Our target is bS6, a protein of the small subunit of the bacterial ribosome. The site is one face of its beta sheet, together with the neighbouring loops, and the binder is an antibody Fv. Everything here is computational: both the structures and the verdict on each variant come from prediction, not from an assay.

The target sequence is: MKAYECMVLVDPTFNEADVEKIIVKVEEQIQKSGNVLDTTNRWGKRKLSYEIKKVNEAYYVLFNYKANTQFNVELDKSLKFTNGVLRHMIIASYVEKKKAPAKAMQAM

The starting design, which is our first lead, is: VH: QVQLLESGAVLARPGTSVKISCKASGFSSKFYFTHWVKQRPGQGLEWIGGNLPEMGLTMYDPKFQGRVTITADTSTSTVFMELSSLRSEDTAVYYCARRDSYYKHYWGQGTLVTVSS VL: DIQMTQSPSSLSASVGDRVTITCKASQDIHDYVSWYQQKPEKAPKSLIYYADVLSDGVPSRFSGSGSGTDYTLTISSLQPEDFATYYCLQNYNLEYTFGGGTKVEIK

The two are predicted to dock like this:
Amino acid sequence: MKAYECMVLVDPTFNEADVEKIIVKVEEQIQKSGNVLDTTNRWGKRKLSYEIKKVNEAYYVLFNYKANTQFNVELDKSLKFTNGVLRHMIIASYVEKKKAPAKAMQAM
Amino acid sequence: QVQLLESGAVLARPGTSVKISCKASGFSSKFYFTHWVKQRPGQGLEWIGGNLPEMGLTMYDPKFQGRVTITADTSTSTVFMELSSLRSEDTAVYYCARRDSYYKHYWGQGTLVTVSS
Amino acid sequence: DIQMTQSPSSLSASVGDRVTITCKASQDIHDYVSWYQQKPEKAPKSLIYYADVLSDGVPSRFSGSGSGTDYTLTISSLQPEDFATYYCLQNYNLEYTFGGGTKVEIK
Repeated sequence: MKAYECMVLVDPTFNEADVEKIIVKVEEQIQKSGNVLDTTNRWGKRKLSYEIKKVNEAYYVLFNYKANTQFNVELDKSLKFTNGVLRHMIIASYVEKKKAPAKAMQAM
Repeated sequence: QVQLLESGAVLARPGTSVKISCKASGFSSKFYFTHWVKQRPGQGLEWIGGNLPEMGLTMYDPKFQGRVTITADTSTSTVFMELSSLRSEDTAVYYCARRDSYYKHYWGQGTLVTVSS
Repeated sequence: DIQMTQSPSSLSASVGDRVTITCKASQDIHDYVSWYQQKPEKAPKSLIYYADVLSDGVPSRFSGSGSGTDYTLTISSLQPEDFATYYCLQNYNLEYTFGGGTKVEIK
């Protein structure tokens, strides 16, 4: 398994309950796939450095998790079809050692 | 091999601006958080701010907000930090750093900025 | 705003001593702690990341431990080359916070 970060930007016009529904959906999807959800960071509504889809702010949420590469294909598709998601990005590291450190693996 | 290469040392006059570059190479992704850190002579490490330009994210420590601008050129994998209205306390080494998904950081070599009248 | 309280600010020890440096966060930081060694006129060198993972090329006498708000860097048997200043970093939040540093002097 490898570590990933998924950042999700949510429509600033969504209320907190609808933002939370998106967050819970992603958390459940990670956990149901046998992966490891490390943290969910709710960074709140923030100004954008540039306009995205005609808005100048968004809710930022960061998911840190461990998964195999195949899961990320599924998550990417799910987020593309989730109403209210303005943009998402999955970040992977290729500078990781061939073998993950034992303690990081134990968190899985 | 991964590398962050910062631009060369700068001697600047008070009241002017300086722009430092940080070019990444050897990383498999352009989508990494980049952070900037200040260290005055004999002092500790101080976080200035950072960005993730592909997601429209730029953040600053409040102590630097208004004088620091962090920008990027994603086509060249280069991040910039500009500090304006320079004063003597801005004499410091400025580091850029990138982190991976395991939160390991890769540091630039540092850029010495000397502000003298 | 996550505060990081690093202690002690300095210490003197002999070669072979066990050295312990602590950092206390103002809230749970979920093991997102890094430790750095810095020698005069050099960039910081990564020792430990993710609380307890040893960086490549770092001697096994260095170790990290802790959880929640309390984190520790340990040098099991101090060597002459370990004269340096050590920093912790919380990188849980967008806004990073360094500890104040610990200067280790070898007698």

Numbering runs sequentially along each chain rather than following an antibody scheme, and binder residues are labelled heavy or light.

We begin with valine in place of heavy Tyr106, which rests against target Val95, and serine in place of light Tyr92, which lies on target Asn41 and hydrogen-bonds to it through the backbone. Following these changes, the complex shows about the same predicted binding, so the lead stays. The valine makes no lasting contact, but the serine keeps the backbone bond and adds one to target Asn64 as the binder repositions. Neither ring appears essential.

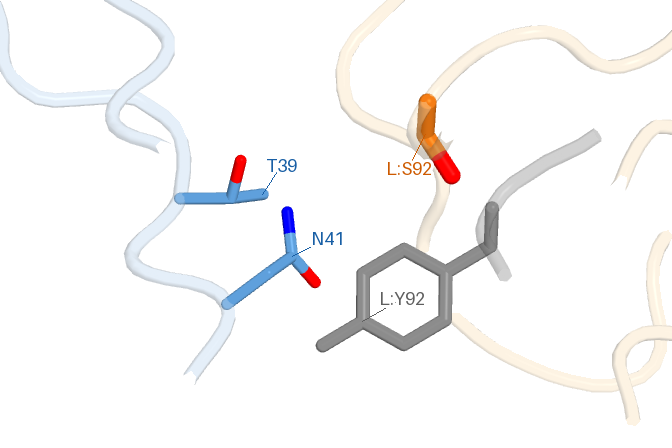
Serine in place of light Tyr92 near target Thr39 and Asn41, with the old side chain gray, the new one orange and the target's residues blue. The close-ups each come from a single predicted structure, whose polar contacts are dashed; the discussion ignores those that don't recur across predictions.

The next variant puts methionine in place of heavy Phe31, which touches target Met89, and alanine in place of heavy Gly56, whose backbone bonds to target Ser49 and Tyr60. Introduced together, they improve predicted binding, and this becomes the current lead. The pose adjusts and the methionine has no stable partner, while the alanine keeps its backbone bonds and meets target Leu48 and Tyr50. Its methyl group plausibly fills a small hydrophobic space, though neither change is tested alone.

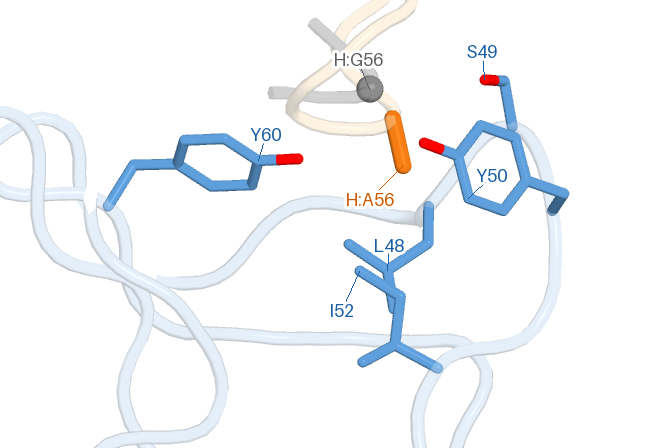
Alanine in place of heavy Gly56, with target Leu48, Ser49, Tyr50 and Tyr60.

On that lead comes glutamine in place of heavy Ser101, which only grazes target Ala92 and Ser93, with proline in place of light Leu94, which contacts target Trp43 and Arg46. Computed against the current lead, the outcome is positive for binding, and both changes are carried forward. Glutamine settles against Ala92 and Ser93, proline retains Trp43, and heavy Leu57 now reaches that tryptophan too. Closer packing at either spot could be responsible.

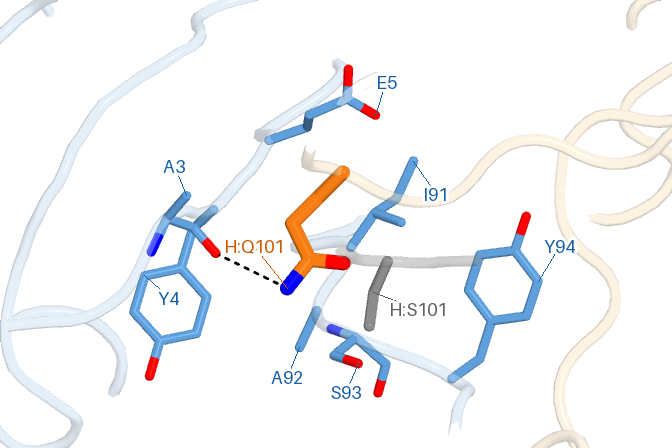
Glutamine in place of heavy Ser101 near target Ala92 and Ser93, with the old binder laid onto the new pose.

Now we have tyrosine in place of heavy Phe33, which sits against target Met7 and Trp43, and asparagine in place of light Val53, which has no regular contact. The pair is predicted to make the antibody bind no differently, and we keep the lead. Tyrosine holds both partners and asparagine finds none, suggesting that either aromatic ring suits this hydrophobic patch.

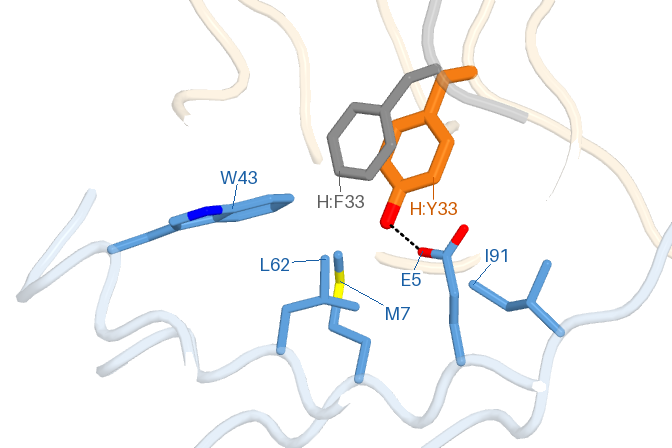
Tyrosine in place of heavy Phe33, with target Glu5, Met7 and Trp43.

Asparagine in place of light Val53 returns, now with phenylalanine in place of light Tyr32, which brushes target Thr39 and Asn64. Following these changes, modelled binding is essentially unchanged. Phenylalanine brushes the same residues and asparagine stays unengaged, so the tyrosine hydroxyl probably contributes little.

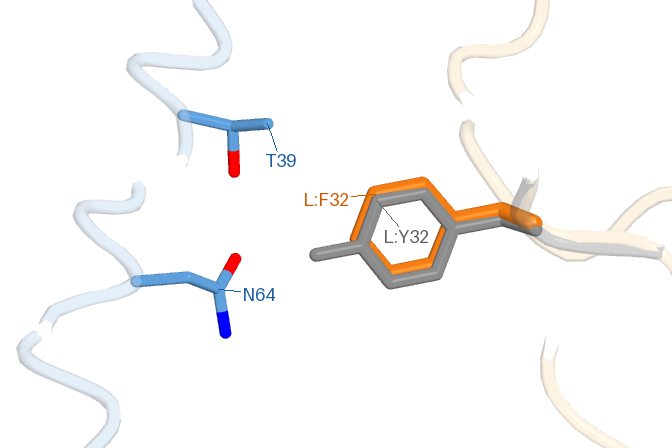
Phenylalanine in place of light Tyr32 near target Thr39 and Asn64, with the old binder laid onto the new pose.

The same light-chain asparagine is then paired with asparagine in place of heavy Met31, another residue without a stable partner. In this binder, they have no appreciable effect on predicted binding. Heavy Asn31 touches target Met89 and light Asn53 remains free, while heavy Tyr32 leaves target Ile91. Gains and losses may simply balance.

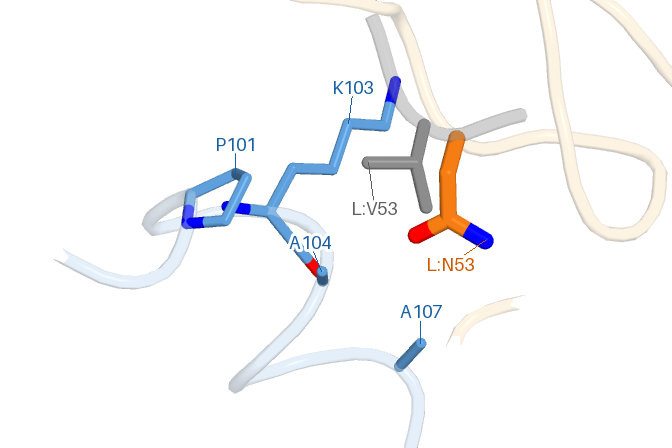
Asparagine in place of light Val53, with target Pro101, Lys103, Ala104 and Ala107.

Next, lysine goes in place of both heavy Tyr32, which leans on target Ile91, and heavy Pro53, whose backbone bonds to target Tyr50. Against the current lead, the computed outcome is flat. Heavy Lys32 loses Ile91, but heavy Met31 takes over that contact, which may compensate. Heavy Lys53 keeps the bond, as a backbone interaction can with a different side chain.

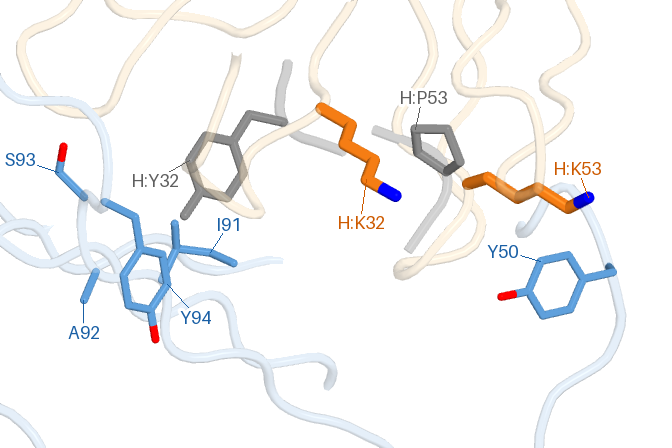
Lysines in place of heavy Tyr32 and heavy Pro53, with target Tyr50 and Ile91.

Consider isoleucine in place of heavy Leu52, which contacts target Met7 and Met89, along with phenylalanine in place of light Tyr32, at the edge of target Thr39 and Asn64. The antibody is expected to bind about as before. Isoleucine keeps Met7 and trades Met89 for target Trp43, while phenylalanine rests on Thr39. A similarly sized hydrophobic side chain seems to serve at heavy position 52.

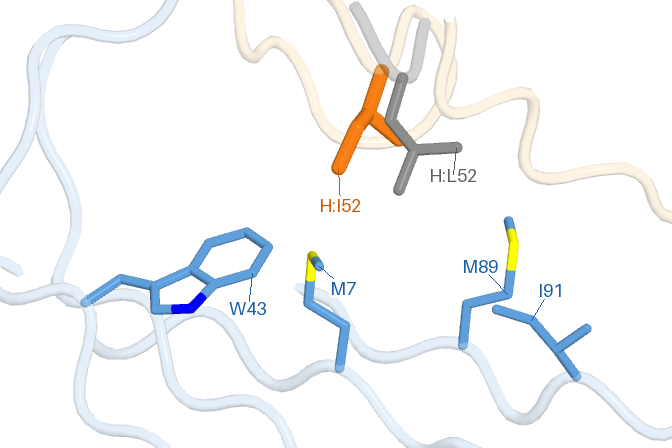
Isoleucine in place of heavy Leu52, with target Met7, Trp43 and Met89.

Another variant has phenylalanine in place of heavy Tyr32, the partner of target Ile91, and isoleucine in place of light Asp56, which forms a salt bridge with target Lys98. Following these changes, the complex shows impaired predicted binding, and the lead stands. Phenylalanine keeps Ile91, but the salt bridge is gone. The binder also moves, separating heavy Phe33 from target Met7 and Trp43, and light Glu95 from target Arg46. Since heavy position 32 tolerated even lysine, the missing charge is the likelier cause.

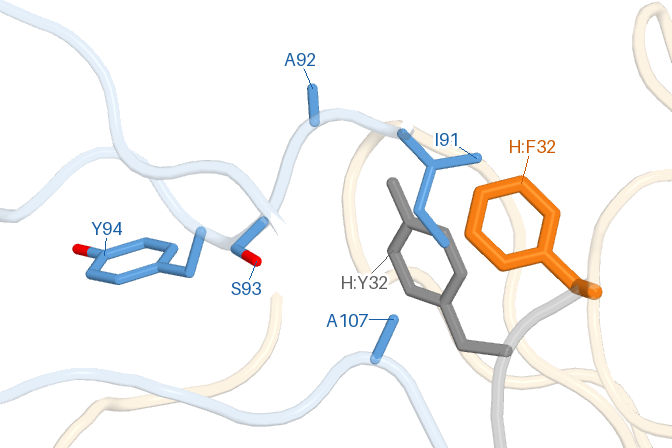
Phenylalanine in place of heavy Tyr32, with target Ile91, Ala92 and Ser93.

Here tyrosine goes in place of both heavy Ser28, which has no persistent contact, and heavy Phe33, beside target Met7 and Trp43. Introducing them leaves predicted binding about level. Heavy Tyr28 finds no partner. Heavy Tyr33 keeps the old contacts, adds target Ile91 and hydrogen-bonds to target Glu5, but heavy Tyr103 loses its own bond to that glutamate. One donor apparently just replaces another.

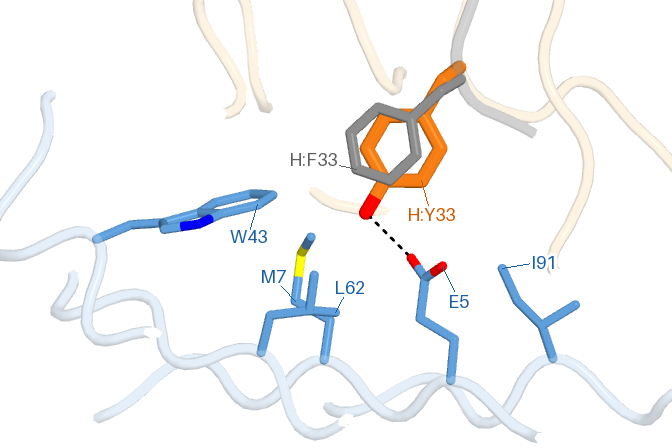
Tyrosine in place of heavy Phe33, with target Glu5, Met7, Trp43 and Ile91.

We turn to lysine in place of heavy Pro53, backbone-bonded to target Tyr50, with phenylalanine in place of light Tyr92, which lies on target Asn41 and bonds to it through the backbone. The computed outcome is flat relative to the current lead. All those interactions survive, presumably because none needs the proline ring or the tyrosine hydroxyl.

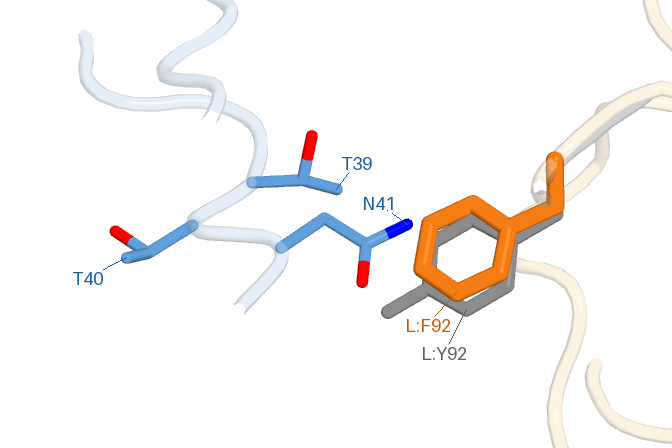
Phenylalanine in place of light Tyr92, with target Thr39, Thr40 and Asn41.

Then comes serine in place of heavy Gly26, which has no settled contact, and phenylalanine in place of heavy Tyr102, which skims target Ser93. These are predicted to make the antibody bind no differently. Serine remains unengaged and phenylalanine sits more firmly against Ser93, which suggests that both positions are peripheral.

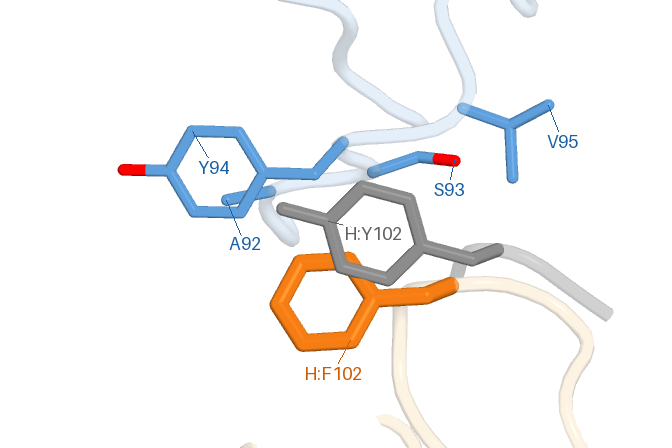
Phenylalanine in place of heavy Tyr102 near target Ser93, with the old binder laid onto the new pose.

Take threonine in place of light Tyr49, a framework residue, and isoleucine in place of light Val53. Neither original consistently touches the target. Following the changes, modelled binding is impaired, and they are dropped. Threonine makes no contact and isoleucine only grazes target Val95, yet the binder reorients: heavy Phe33 leaves target Trp43, and heavy Tyr103 leaves target Glu5. Direct contacts at the changed positions do not explain this. The framework tyrosine may support neighbouring loops, although isoleucine cannot be ruled out.

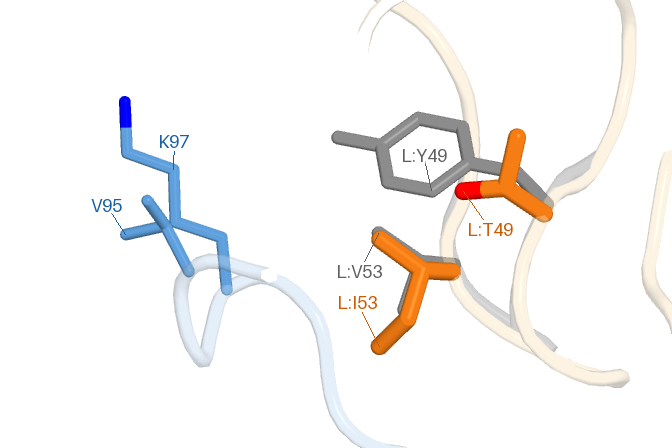
Threonine in place of light Tyr49 and isoleucine in place of light Val53 near target Val95 and Lys97, with the old binder laid onto the new pose.

Now isoleucine goes in place of heavy Thr58, just touching target Ser49, and tyrosine in place of light Pro94, which rests on target Trp43. Together they have little effect on predicted binding. Isoleucine contacts Ser49 and makes a backbone bond to target Arg46. Tyrosine spreads across target Met7, Trp43 and Leu62 and bonds to target Glu5. But the pose changes and heavy Phe33 loses Met7 and Trp43, so the new ring seems to take over occupied surface.

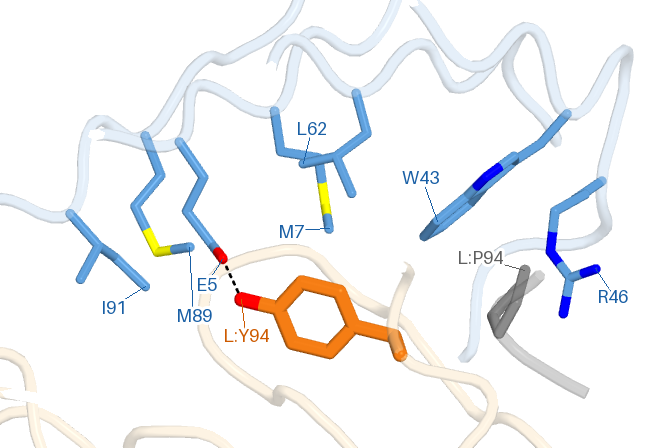
Tyrosine in place of light Pro94, with target Glu5, Met7, Trp43 and Leu62.

Next is tyrosine in place of heavy Arg99, the salt-bridge partner of target Glu5, with isoleucine in place of heavy Tyr106, which has no steady partner in this lead. The computed outcome is negative for binding, so the lead holds. Neither new residue engages the target, and as the binder moves, heavy Tyr103 also loses Glu5. Valine was tolerated at heavy position 106 earlier, so losing the glutamate's partners is the more plausible explanation.

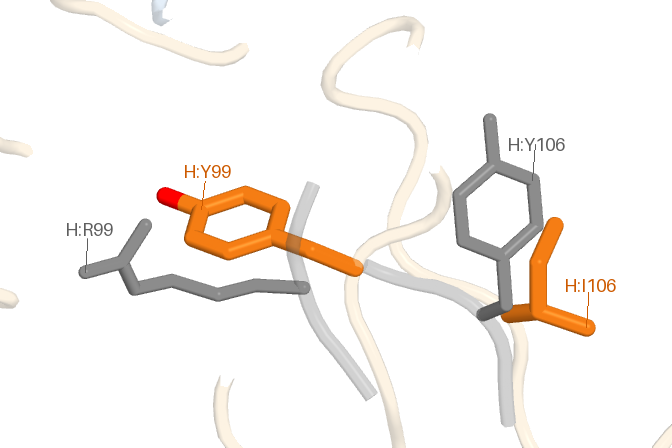
Tyrosine in place of heavy Arg99 and isoleucine in place of heavy Tyr106, with the old binder laid onto the new pose and no target residue near enough to draw.

We also see alanine in place of heavy Gln101, which lies against target Ala92 and Ser93, with phenylalanine in place of light Tyr32, lightly touching target Thr39 and Asn64. The antibody is expected to bind much as the current lead does. Alanine nestles against target Tyr4, Glu5, Ile91 and Ala92, with a backbone bond to Asn64, and phenylalanine rests on Thr39. So glutamine's length does not seem necessary: a small residue can find a different fit.

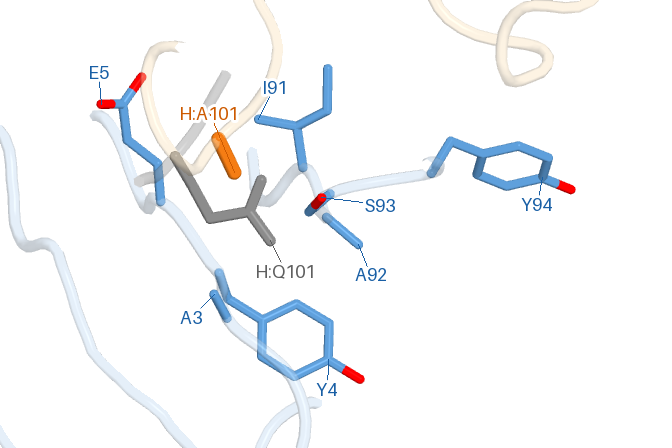
Alanine in place of heavy Gln101, with target Tyr4, Glu5, Ile91 and Ala92.

Consider glycine in place of heavy Leu52, which contacts target Met7 and Met89, and isoleucine in place of heavy Pro53, backbone-bonded to target Tyr50. Following these changes, the complex shows impaired predicted binding, and the lead is retained. Isoleucine keeps the bond, but glycine loses both methionines. Nearby, heavy Phe33, Glu54 and Met55 let go of target Met7, Met89 and Leu9, respectively. Because position 53 accepted lysine, the likelier culprit is glycine, which leaves a hydrophobic gap and may loosen the loop.

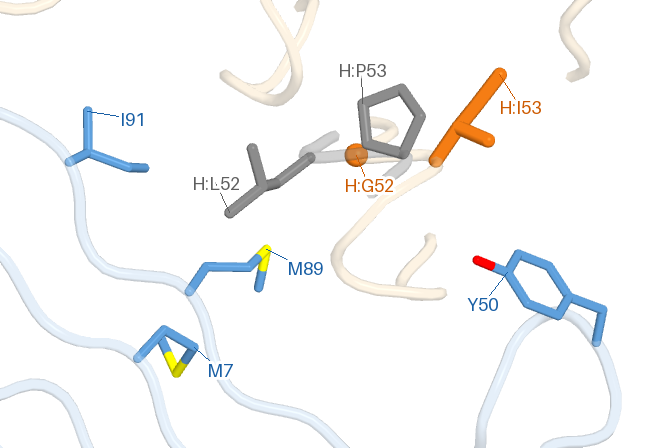
Glycine in place of heavy Leu52 and isoleucine in place of heavy Pro53, with target Met7, Tyr50 and Met89.

The best design overall is therefore the lead from the third variant, carrying heavy Met31, Ala56 and Gln101 and light Pro94. It is predicted to bind better than the start, with a confidently modelled interface.

Its sequence is: VH: QVQLLESGAVLARPGTSVKISCKASGFSSKMYFTHWVKQRPGQGLEWIGGNLPEMALTMYDPKFQGRVTITADTSTSTVFMELSSLRSEDTAVYYCARRDQYYKHYWGQGTLVTVSS VL: DIQMTQSPSSLSASVGDRVTITCKASQDIHDYVSWYQQKPEKAPKSLIYYADVLSDGVPSRFSGSGSGTDYTLTISSLQPEDFATYYCLQNYNPEYTFGGGTKVEIK

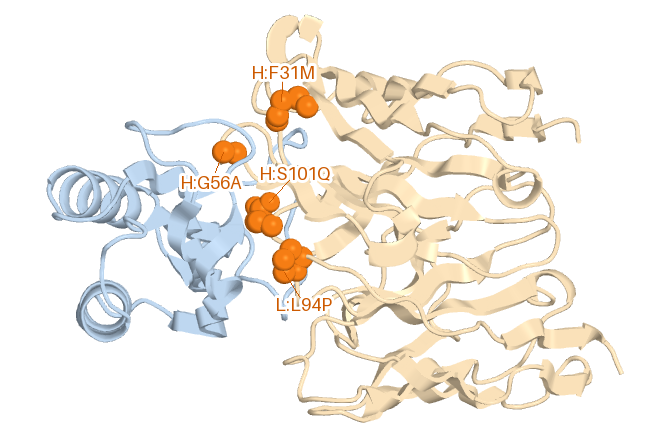
The whole final complex, with the target pale blue, the binder pale orange and the side chains that differ from the start as orange spheres.

So what does this target want? The predictions favor hydrophobic cover over target Met7, Leu9, Trp43 and Met89: an aromatic ring at heavy 33, leucine or isoleucine at heavy 52, and heavy Met55 and Leu57, which were never varied. Beside them, the backbone of heavy 53 to 56 bonds to target Ser49, Tyr50, Tyr60 and Arg87, and alanine at heavy 56 adds a snug contact with the target's loop.

Around that core, they favor complementary charges: heavy Arg99 facing target Glu5, backed by a tyrosine hydroxyl, and light Asp56 facing target Lys98. The final model also pairs light Glu95 with target Arg46 and light Asp31 with target Lys103. Heavy 31, 32, 53 and 101 and light 92 and 94 appear more permissive.

The changes to avoid, each inferred from a paired variant, are removing the charge at heavy 99 or light 56, emptying heavy 52, and shrinking light Tyr49. Nor do the predictions reward extra contacts that merely displace a neighbour's.